# Editing a minibinder against a DUF2513 domain-containing protein

The target is a DUF2513 domain-containing protein from Lactobacillaceae.

Target sequence: MEFNKNVVRILLINIENKQLSDDFLNVLTAKNVHDNIQESLEYVEYYLHILSEGGFIDLIENGEIFINRLTYKGQSLLDNIRNQQVWDTVLAKTSKLNSVSLDVISITAENVVLELIDI

Starting binder: SRVEALERRLERVMSTIRERGPTPETVEEALALLRELRAATSDPPRRNSYMRTAIELVILQRAAAQ

Predicted structure:
Amino acid sequence: MEFNKNVVRILLINIENKQLSDDFLNVLTAKNVHDNIQESLEYVEYYLHILSEGGFIDLIENGEIFINRLTYKGQSLLDNIRNQQVWDTVLAKTSKLNSVSLDVISITAENVVLELIDI
Amino acid sequence: SRVEALERRLERVMSTIRERGPTPETVEEALALLRELRAATSDPPRRNSYMRTAIELVILQRAAAQ
Repeated sequence: MEFNKNVVRILLINIENKQLSDDFLNVLTAKNVHDNIQESLEYVEYYLHILSEGGFIDLIENGEIFINRLTYKGQSLLDNIRNQQVWDTVLAKTSKLNSVSLDVISITAENVVLELIDI
Repeated sequence: SRVEALERRLERVMSTIRERGPTPETVEEALALLRELRAATSDPPRRNSYMRTAIELVILQRAAAQ
């Protein structure tokens, strides 16, 4: 399965939106996200596990996958890539490689941000 | 403080739910306390704790429904 960077960004946005919503008592699950972003449940579960293993989100598994929150690392990544100019640049810089890891994407995003603020 | 008093009351309600199972009355009380606590503080560690409690409540309700 080819790695889809855009799905990662969409998942992080959806998780942040839930954390900020007034309906926090309607907890977020893999099934909720699957319905919301129109990707298969298996595909959503795959990316949620990758994000959790990488330390970007916190999951609770009990019969199904519950999404607790973005971690500090996950929020930091999202803060950098929510900006469309940053995201487009990350995609351009990483498009020359057949596959890149989440950690490489995260470092790339940080570097793009630093370049924009000219340090 | 008020937040600490509400948190202690929430823990007592959750303890009852864990021991005896959820009822419409205990679930409604837990939800009301969670809403009040969310309104009373924006402290991130506390908000994270309230989300975990909400997830636990859902899990307990599912277990009781089966």

Every structure and effect on binding described here is computed, so each is presumably a fair guess but none is a measurement.

1. Would the p.Arg47Ser + p.Asn48Gln + p.Ile59Ser variant be expected to bind the target less well than the starting design? Prediction: Yes, less well. In the binder's third helix, Ile59 rests against target Asn62 and Phe66, Asn48 meets target Arg69, and Arg47 grazes target Gln19. The variant cannot be placed reliably on the target. Serine may be too small and polar to cover Phe66, though any of the edits could be responsible. The start remains the working design.

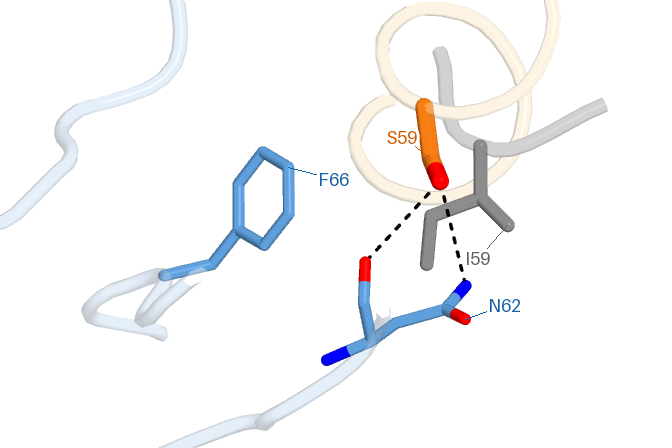
The binder's p.Ile59Ser edit beside target Asn62 and Phe66, with the old side chain gray, the new one orange and target residues blue. These views use one predicted model apiece and draw its polar contacts as dashes; a bond that most other predictions lack is treated as absent in the text.

2. Does p.Arg38Tyr + p.Val58Tyr favour binding or disfavour it? Prediction: It disfavours it. Arg38, in the binder's second helix, hydrogen-bonds to the backbone of target Ser21 and lies against target Phe24. Binder Val58 touches target Val27 and Phe66. No dependable complex emerges with the tyrosines, which plausibly lack arginine's flexible reach at one site and crowd the other. Neither is kept.

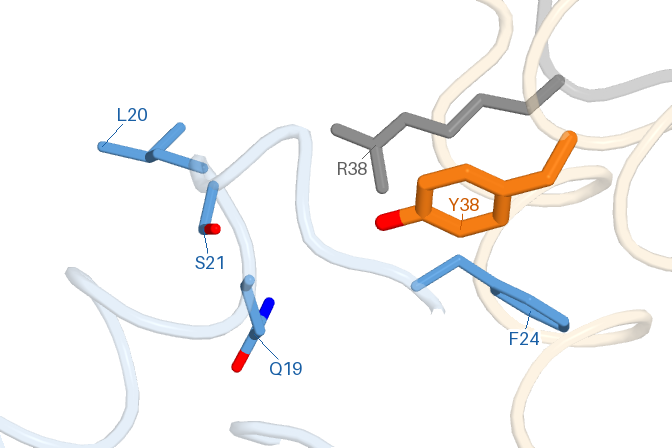
The p.Arg38Tyr edit with target Gln19, Leu20, Ser21 and Phe24.

3. Does p.Ala54Glu + p.Arg62Asn make the binder–target association less stable? Prediction: Yes, it becomes less stable. Binder Ala54 sits just within reach of target Leu25 and Val27, while binder Arg62 forms a salt bridge with target Glu64. The variant's placement is uncertain, but glutamate would bring a charge close to nonpolar side chains, and asparagine cannot keep the bridge. The working design stands.

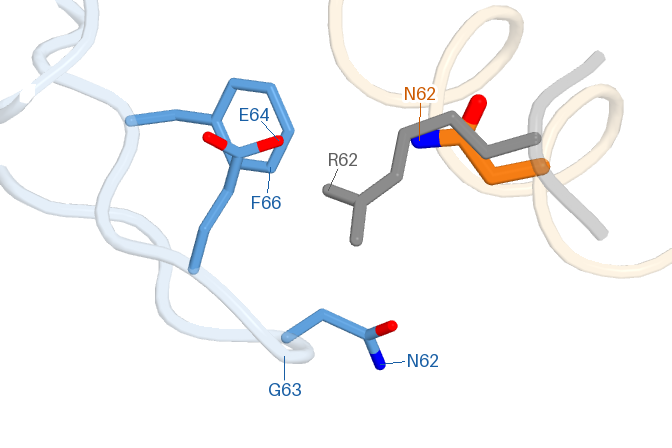
The p.Arg62Asn edit with target Asn62, Gly63, Glu64 and Phe66.

4. Would the p.Arg9Glu + p.Leu31Gln + p.Met51Gln variant bind less well than the working design? Prediction: No, it would bind far better. Binder Met51 simply leans on target Phe24, whereas Gln51 hydrogen-bonds to that residue's backbone. Binder Gln31 keeps leucine's contact with target Leu25, and position 9, in the first helix, has no lasting contact before or after. Binder Leu34 and Ala54 also settle against Phe24, and Arg38 gains a bond to the target's Gln19 backbone. Gln51 may help seat this target loop, although its share cannot be separated. All three edits enter the working design.

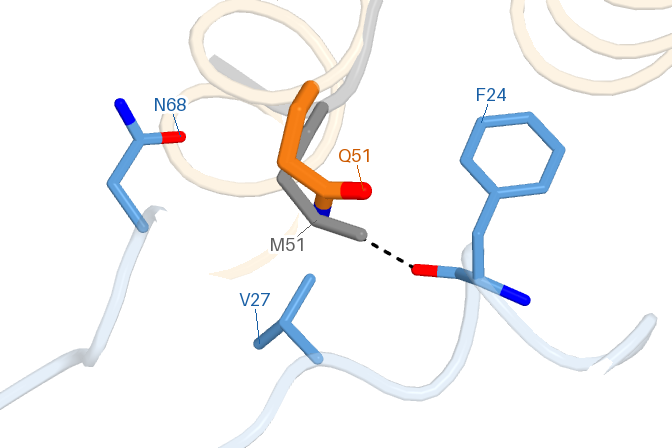
The p.Met51Gln edit with target Phe24, Val27 and Asn68.

5. Is binding favoured or disfavoured by p.Gln31Arg + p.Arg35Lys + p.Ala54Ser? Prediction: Strongly disfavoured. Binder Arg31 still meets target Leu25, but Lys35 gives up arginine's packing there and only brushes target Phe24. Binder Ser54 touches Phe24 more lightly than alanine does, and the binder's Leu34 contact and Gln51 hydrogen bond with that residue disappear. Even conservative edits seem able to loosen the hold on this loop, and the set is dropped.

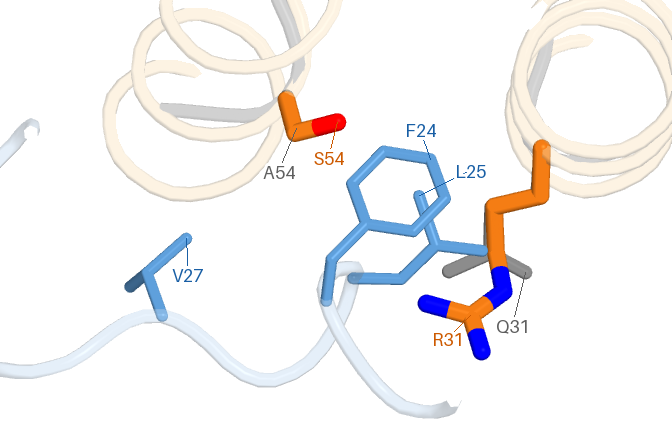
The p.Ala54Ser + p.Gln31Arg edits with target Phe24, Leu25 and Val27.

6. Does p.Gln51Val + p.Ile55Arg + p.Ile59His destabilise the association? Prediction: Yes, greatly. Binder Ile55 nestles among target Val27, Ile60, Phe66 and Asn68, with binder Ile59 alongside on Phe66. The variant has no trustworthy bound arrangement. Arginine would put a charge into a largely hydrophobic patch, and valine's side chain cannot replace the hydrogen bond from binder Gln51, so both are plausible costs. Nothing is carried forward.

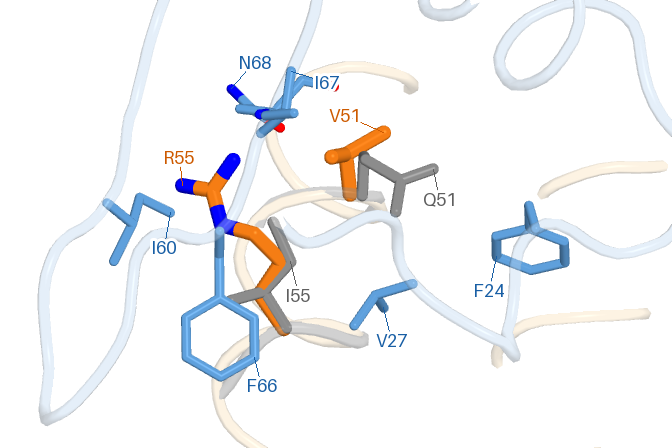
The p.Ile55Arg + p.Gln51Val edits, overlaid on the earlier design's pose, with target Phe24, Val27, Ile60, Phe66 and Asn68.

7. Would p.Asn48Ala + p.Ala54Ser leave the design binding less well? Prediction: Yes, less well. Shortening binder Asn48 reduces its packing against target Arg69 to a glancing touch. As in trial 5, binder Ser54 only skims target Phe24, and binder Gln51 loses its backbone bond. The recurrence suggests that a hydroxyl fits poorly beside this nonpolar loop, though serine is never tested alone. Both edits are set aside.

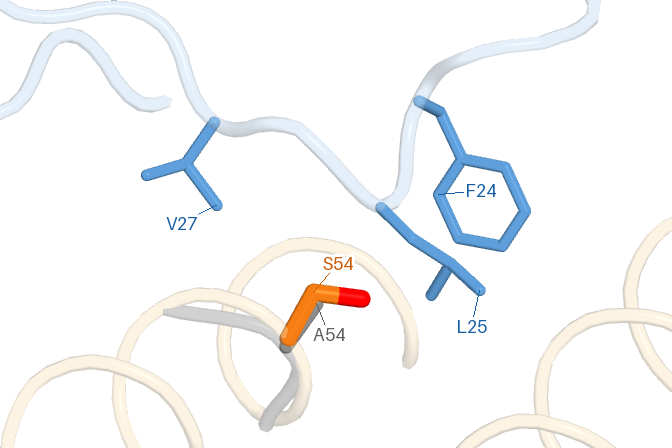
The p.Ala54Ser edit with target Phe24, Leu25 and Val27.

8. Does p.Gln31Met + p.Ala54Leu favour binding or disfavour it? Prediction: It disfavours it heavily. Binder Gln31 and Ala54 lie against target Leu25 and Phe24 respectively. Greasier side chains might seem suited to such partners, yet the variant finds no convincing position on the target. One reading is that leucine overfills a space that only just admits alanine. The working design is unchanged.

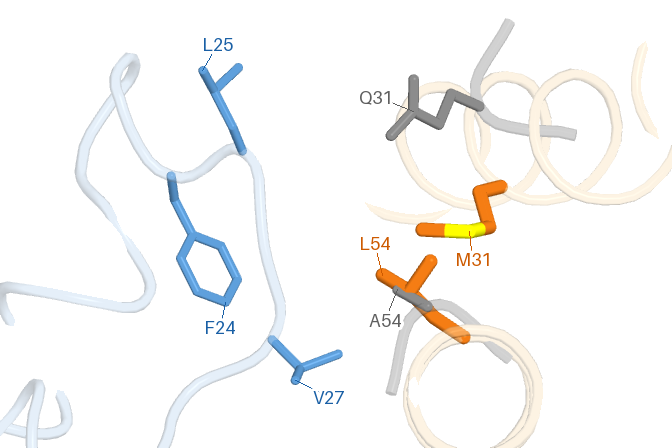
The p.Ala54Leu + p.Gln31Met edits with target Phe24, Leu25 and Val27.

9. Is the association less stable with p.Leu34Phe + p.Ile55Met? Prediction: Yes, much less stable. Binder Leu34 covers target Phe24 and Leu25, and binder Ile55 fills the patch around target Ile60 and Phe66. Both replacements are hydrophobic, but the resulting complex is too uncertain to read contacts from. Shape probably matters here, as a rigid ring and a flexible chain replace compact, branched groups. Neither is adopted.

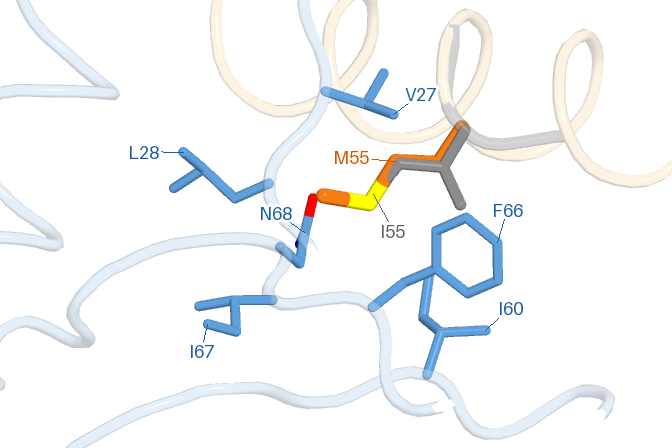
The p.Ile55Met edit with target Val27, Ile60, Phe66 and Asn68.

10. Would the p.Leu34Phe + p.Arg52Glu variant bind less well than the working design? Prediction: Yes, far less well. Binder Phe34 keeps target Phe24 but loses Leu25, and binder Arg35 likewise shifts from Leu25 to Phe24. Binder Glu52 still touches target Ile60, though its charge may sit badly near target Asp58. Binder Arg38 loses its bond to target Gln19, and binder Asn48 leaves target Arg69. A new salt bridge from binder Arg47 to target Asp22 apparently cannot compensate, and the pair is discarded.

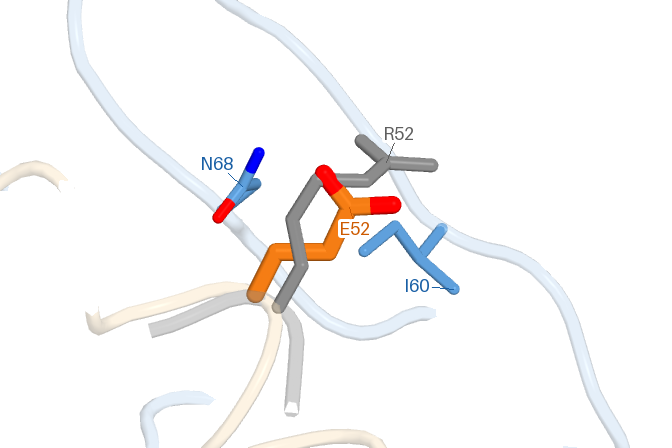
The p.Arg52Glu edit with target Ile60 and Asn68.

11. Does p.Gln31Met + p.Asn48Asp + p.Ile59Leu help binding or hinder it? Prediction: It hinders it severely. In the working design these positions meet target Leu25, Arg69, and Asn62 with Phe66, respectively. Aspartate could in principle pair with Arg69, and leucine merely moves a branch point, but no reliable complex is obtained. The contacts leave this loss unexplained, and the edits go no further.

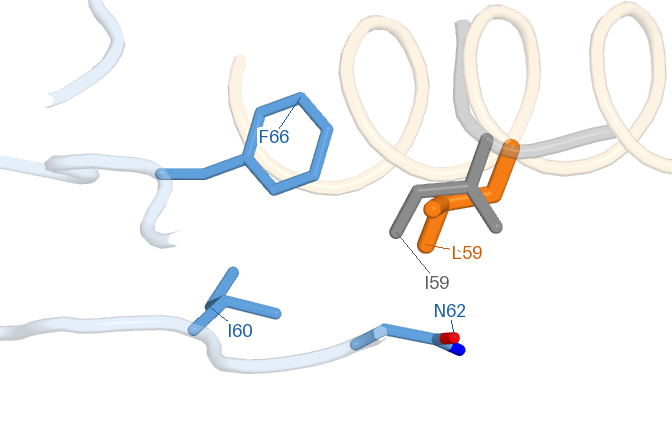
The p.Ile59Leu edit with target Ile60, Asn62 and Phe66.

12. Does p.Gln51His + p.Arg62Glu make the association less stable? Prediction: No, it becomes more stable. Binder His51 trades glutamine's bond to target Phe24 for packing against target Asn68 and hydrogen bonds to its backbone and side chain. Binder Glu62 replaces a salt bridge to target Glu64 with a nearby like charge, and no longer rests on target Phe66. That looks unfavourable, so histidine is the likelier source of the gain. Both edits join the working design.

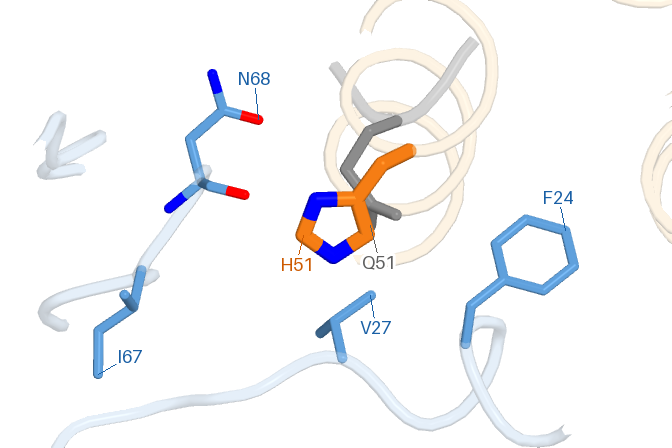
The p.Gln51His edit with target Phe24, Val27, Ile67 and Asn68.

13. Would the p.Asn48Gln + p.His51Gln + p.Arg52Pro variant bind less well? Prediction: Yes, much less well. These edits alter a whole turn of the binder's third helix, where Asn48 meets target Arg69, His51 bonds to target Asn68, and Arg52 now pairs with target Asp58 while touching Ile60. Where the variant would sit is unclear. Proline removes a charge and can strain a helix, but the blame cannot be assigned from this trial. The set is rejected.

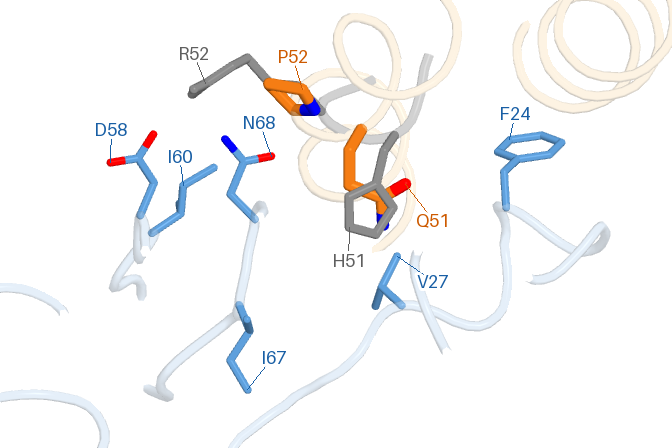
The p.His51Gln + p.Arg52Pro edits with target Phe24, Asp58, Ile60 and Asn68.

14. Does p.Asn48Gln + p.Arg52Pro + p.Glu62Arg favour binding or disfavour it? Prediction: It strongly disfavours it. Binder Gln48 contacts target Gln19 in place of Arg69. Binder Pro52 rests on target Asn68, giving up arginine's contacts with target Asp58 and Ile60. Binder Arg62 restores the salt bridge to target Glu64, which seems insufficient to offset the changes earlier in the helix. The working design stays as it is.

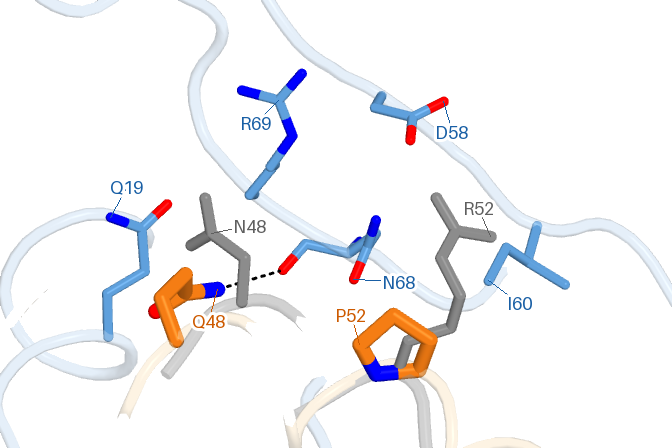
The p.Asn48Gln + p.Arg52Pro edits with target Gln19, Asp58, Ile60, Asn68 and Arg69.

15. Does p.Ile17Leu + p.His51Gln + p.Arg52Pro destabilise the association? Prediction: No, it becomes more stable. Binder Gln51 returns to target Phe24, both bonding to its backbone and packing against it, while binder Pro52 takes over contact with target Asn68. Binder Arg35 gains Phe24, although the Asp58 salt bridge on the target and the packing by binder Asn48 and Ala54 are lost. Binder position 17 makes no steady contact either way. This variant differs from that of trial 13 only in having Leu17 and keeping Asn48, so one or both must account for the contrast. All three edits are carried forward.

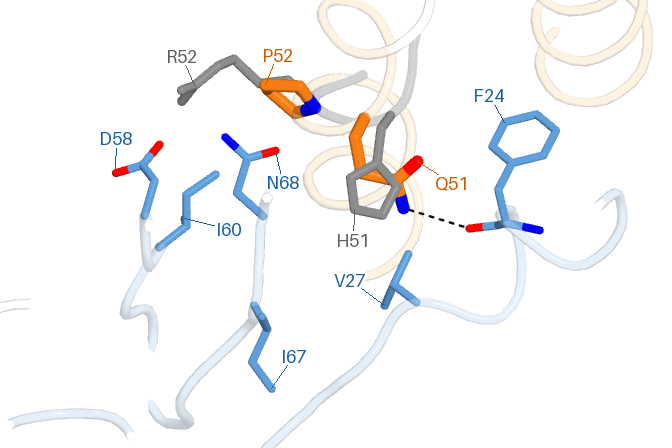
The p.His51Gln + p.Arg52Pro edits beside target Phe24, Asp58, Ile60 and Asn68.

16. Would the p.Arg38Tyr + p.Arg47Ile variant bind less well than the working design? Prediction: Yes, far less well. Binder Arg38 bonds to the backbone of target Gln19 and Ser21 and lies against Phe24, whereas binder Arg47 hardly reaches target Leu20. As in trial 2, a variant with Tyr38 cannot be positioned with confidence. Tyrosine probably cannot reproduce arginine's spread of hydrogen bond donors. Both arginines stay.

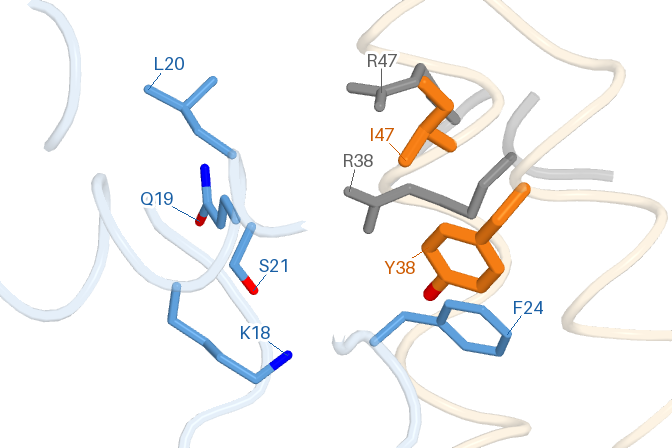
The p.Arg38Tyr + p.Arg47Ile edits with target Gln19, Leu20, Ser21 and Phe24.

17. Is binding favoured or disfavoured by p.Asn48Tyr + p.Gln51Ile? Prediction: Greatly disfavoured. Binder Tyr48 makes fuller contact with target Gln19, and Ile51 touches target Phe24 and Asn68 but lacks glutamine's hydrogen bond. Binder Leu34 and Arg35 leave Phe24 as Arg47 arrives, and binder Arg38 swaps its backbone bond from target Gln19 to Asp22. Added packing seems a poor substitute for a polar anchor, and neither edit is retained.

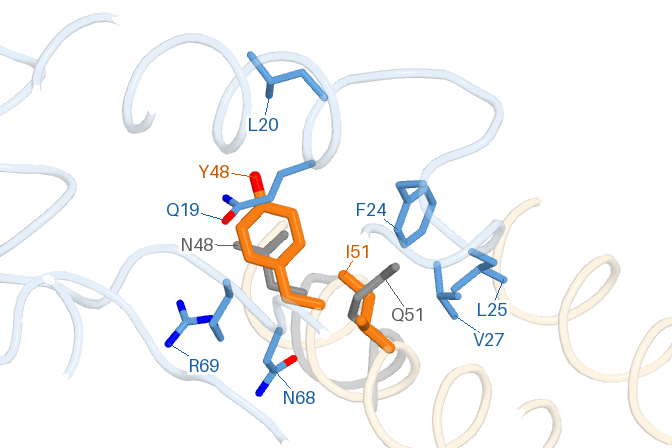
The p.Gln51Ile + p.Asn48Tyr edits with target Gln19, Phe24, Asn68 and Arg69.

18. Is the association less stable with p.Leu34Lys + p.Arg35Ala + p.Ile55Phe? Prediction: Yes, by a wide margin. Binder Leu34 and Arg35 both cover target Phe24 and Leu25, while binder Ile55 sits on the target's strands. The variant yields no credible bound structure. A new charge and a shortened side chain could spoil the loop contacts, and phenylalanine may be too bulky against the strands. These edits are left behind.

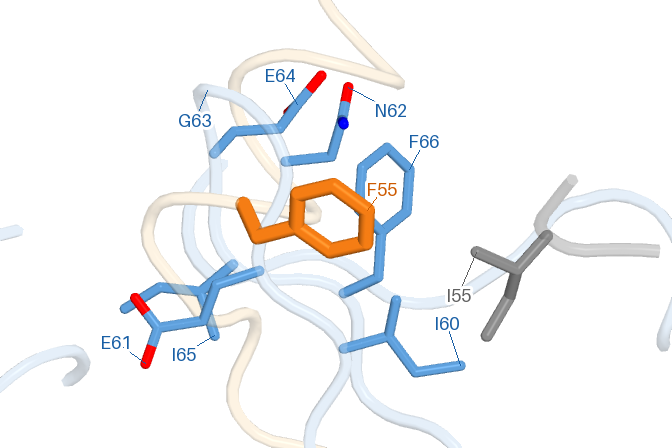
The p.Ile55Phe edit, overlaid on the earlier design's pose, with target Ile60 through Phe66.

19. Would the p.Gln31Leu + p.Arg38Gly + p.Ile59Met variant bind less well? Prediction: Yes, much less well. Binder Gly38 loses arginine's bonds to target Gln19 and Ser21, and binder Leu31 only grazes target Leu25. Target Phe24 gains packing from binder Arg47 and Ala54 but loses the Arg35 contact and Gln51 bond. Since binder Met59 still meets target Asn62 and Phe66, the damage probably lies at the Phe24 loop. The working design is kept.

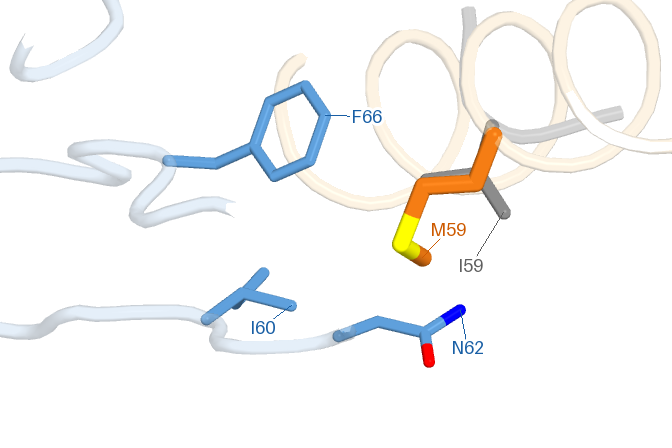
The p.Ile59Met edit with target Ile60, Asn62 and Phe66.

The best design overall comes from trial 15 and carries p.Arg9Glu + p.Ile17Leu + p.Leu31Gln + p.Met51Gln + p.Arg52Pro + p.Arg62Glu. It is predicted to bind far better than the start, with a confidently modelled interface.

Final binder: SRVEALERELERVMSTLRERGPTPETVEEAQALLRELRAATSDPPRRNSYQPTAIELVILQEAAAQ

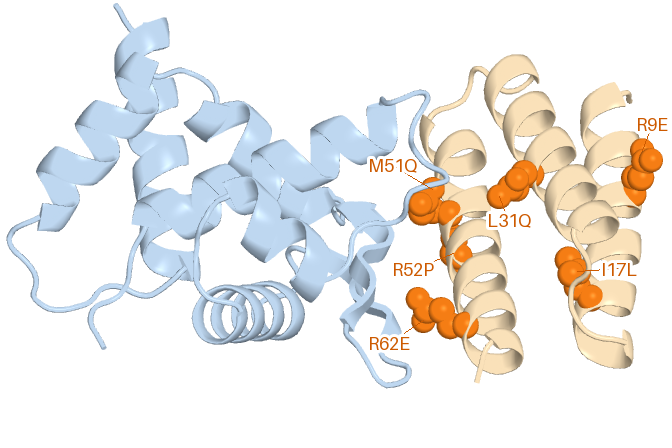
The whole final complex, with the target pale blue, the binder pale orange and side chains that differ from the start as orange spheres.

The predictions favour a binder that holds two neighbouring target surfaces, although each preference is inferred from edits made in groups. At the target's stretch from Gln19 to Leu25, they favour backbone hydrogen bonds combined with packing around Phe24 and Leu25. Binder Arg38 and Gln51 supply the bonds, supported by packing from Gln31, Leu34 and Arg35. Histidine also serves at binder position 51 by bonding to target Asn68, whereas designs with methionine, valine or isoleucine there fare worse.

On the patch formed by target Val27, Ile60 and Phe66, the predictions favour the compact, branched hydrophobic side chains of binder Ile55, Val58 and Ile59. Salt bridges from binder positions 52 and 62 appear dispensable, and Pro52 is accepted in the design that has Leu17 and Asn48. The binder changes to avoid, on this evidence, are replacing Arg38 or Asn48, enlarging Ala54, removing hydrogen bonding at position 51, and putting rings or charges in place of the branched side chains that carry the interface.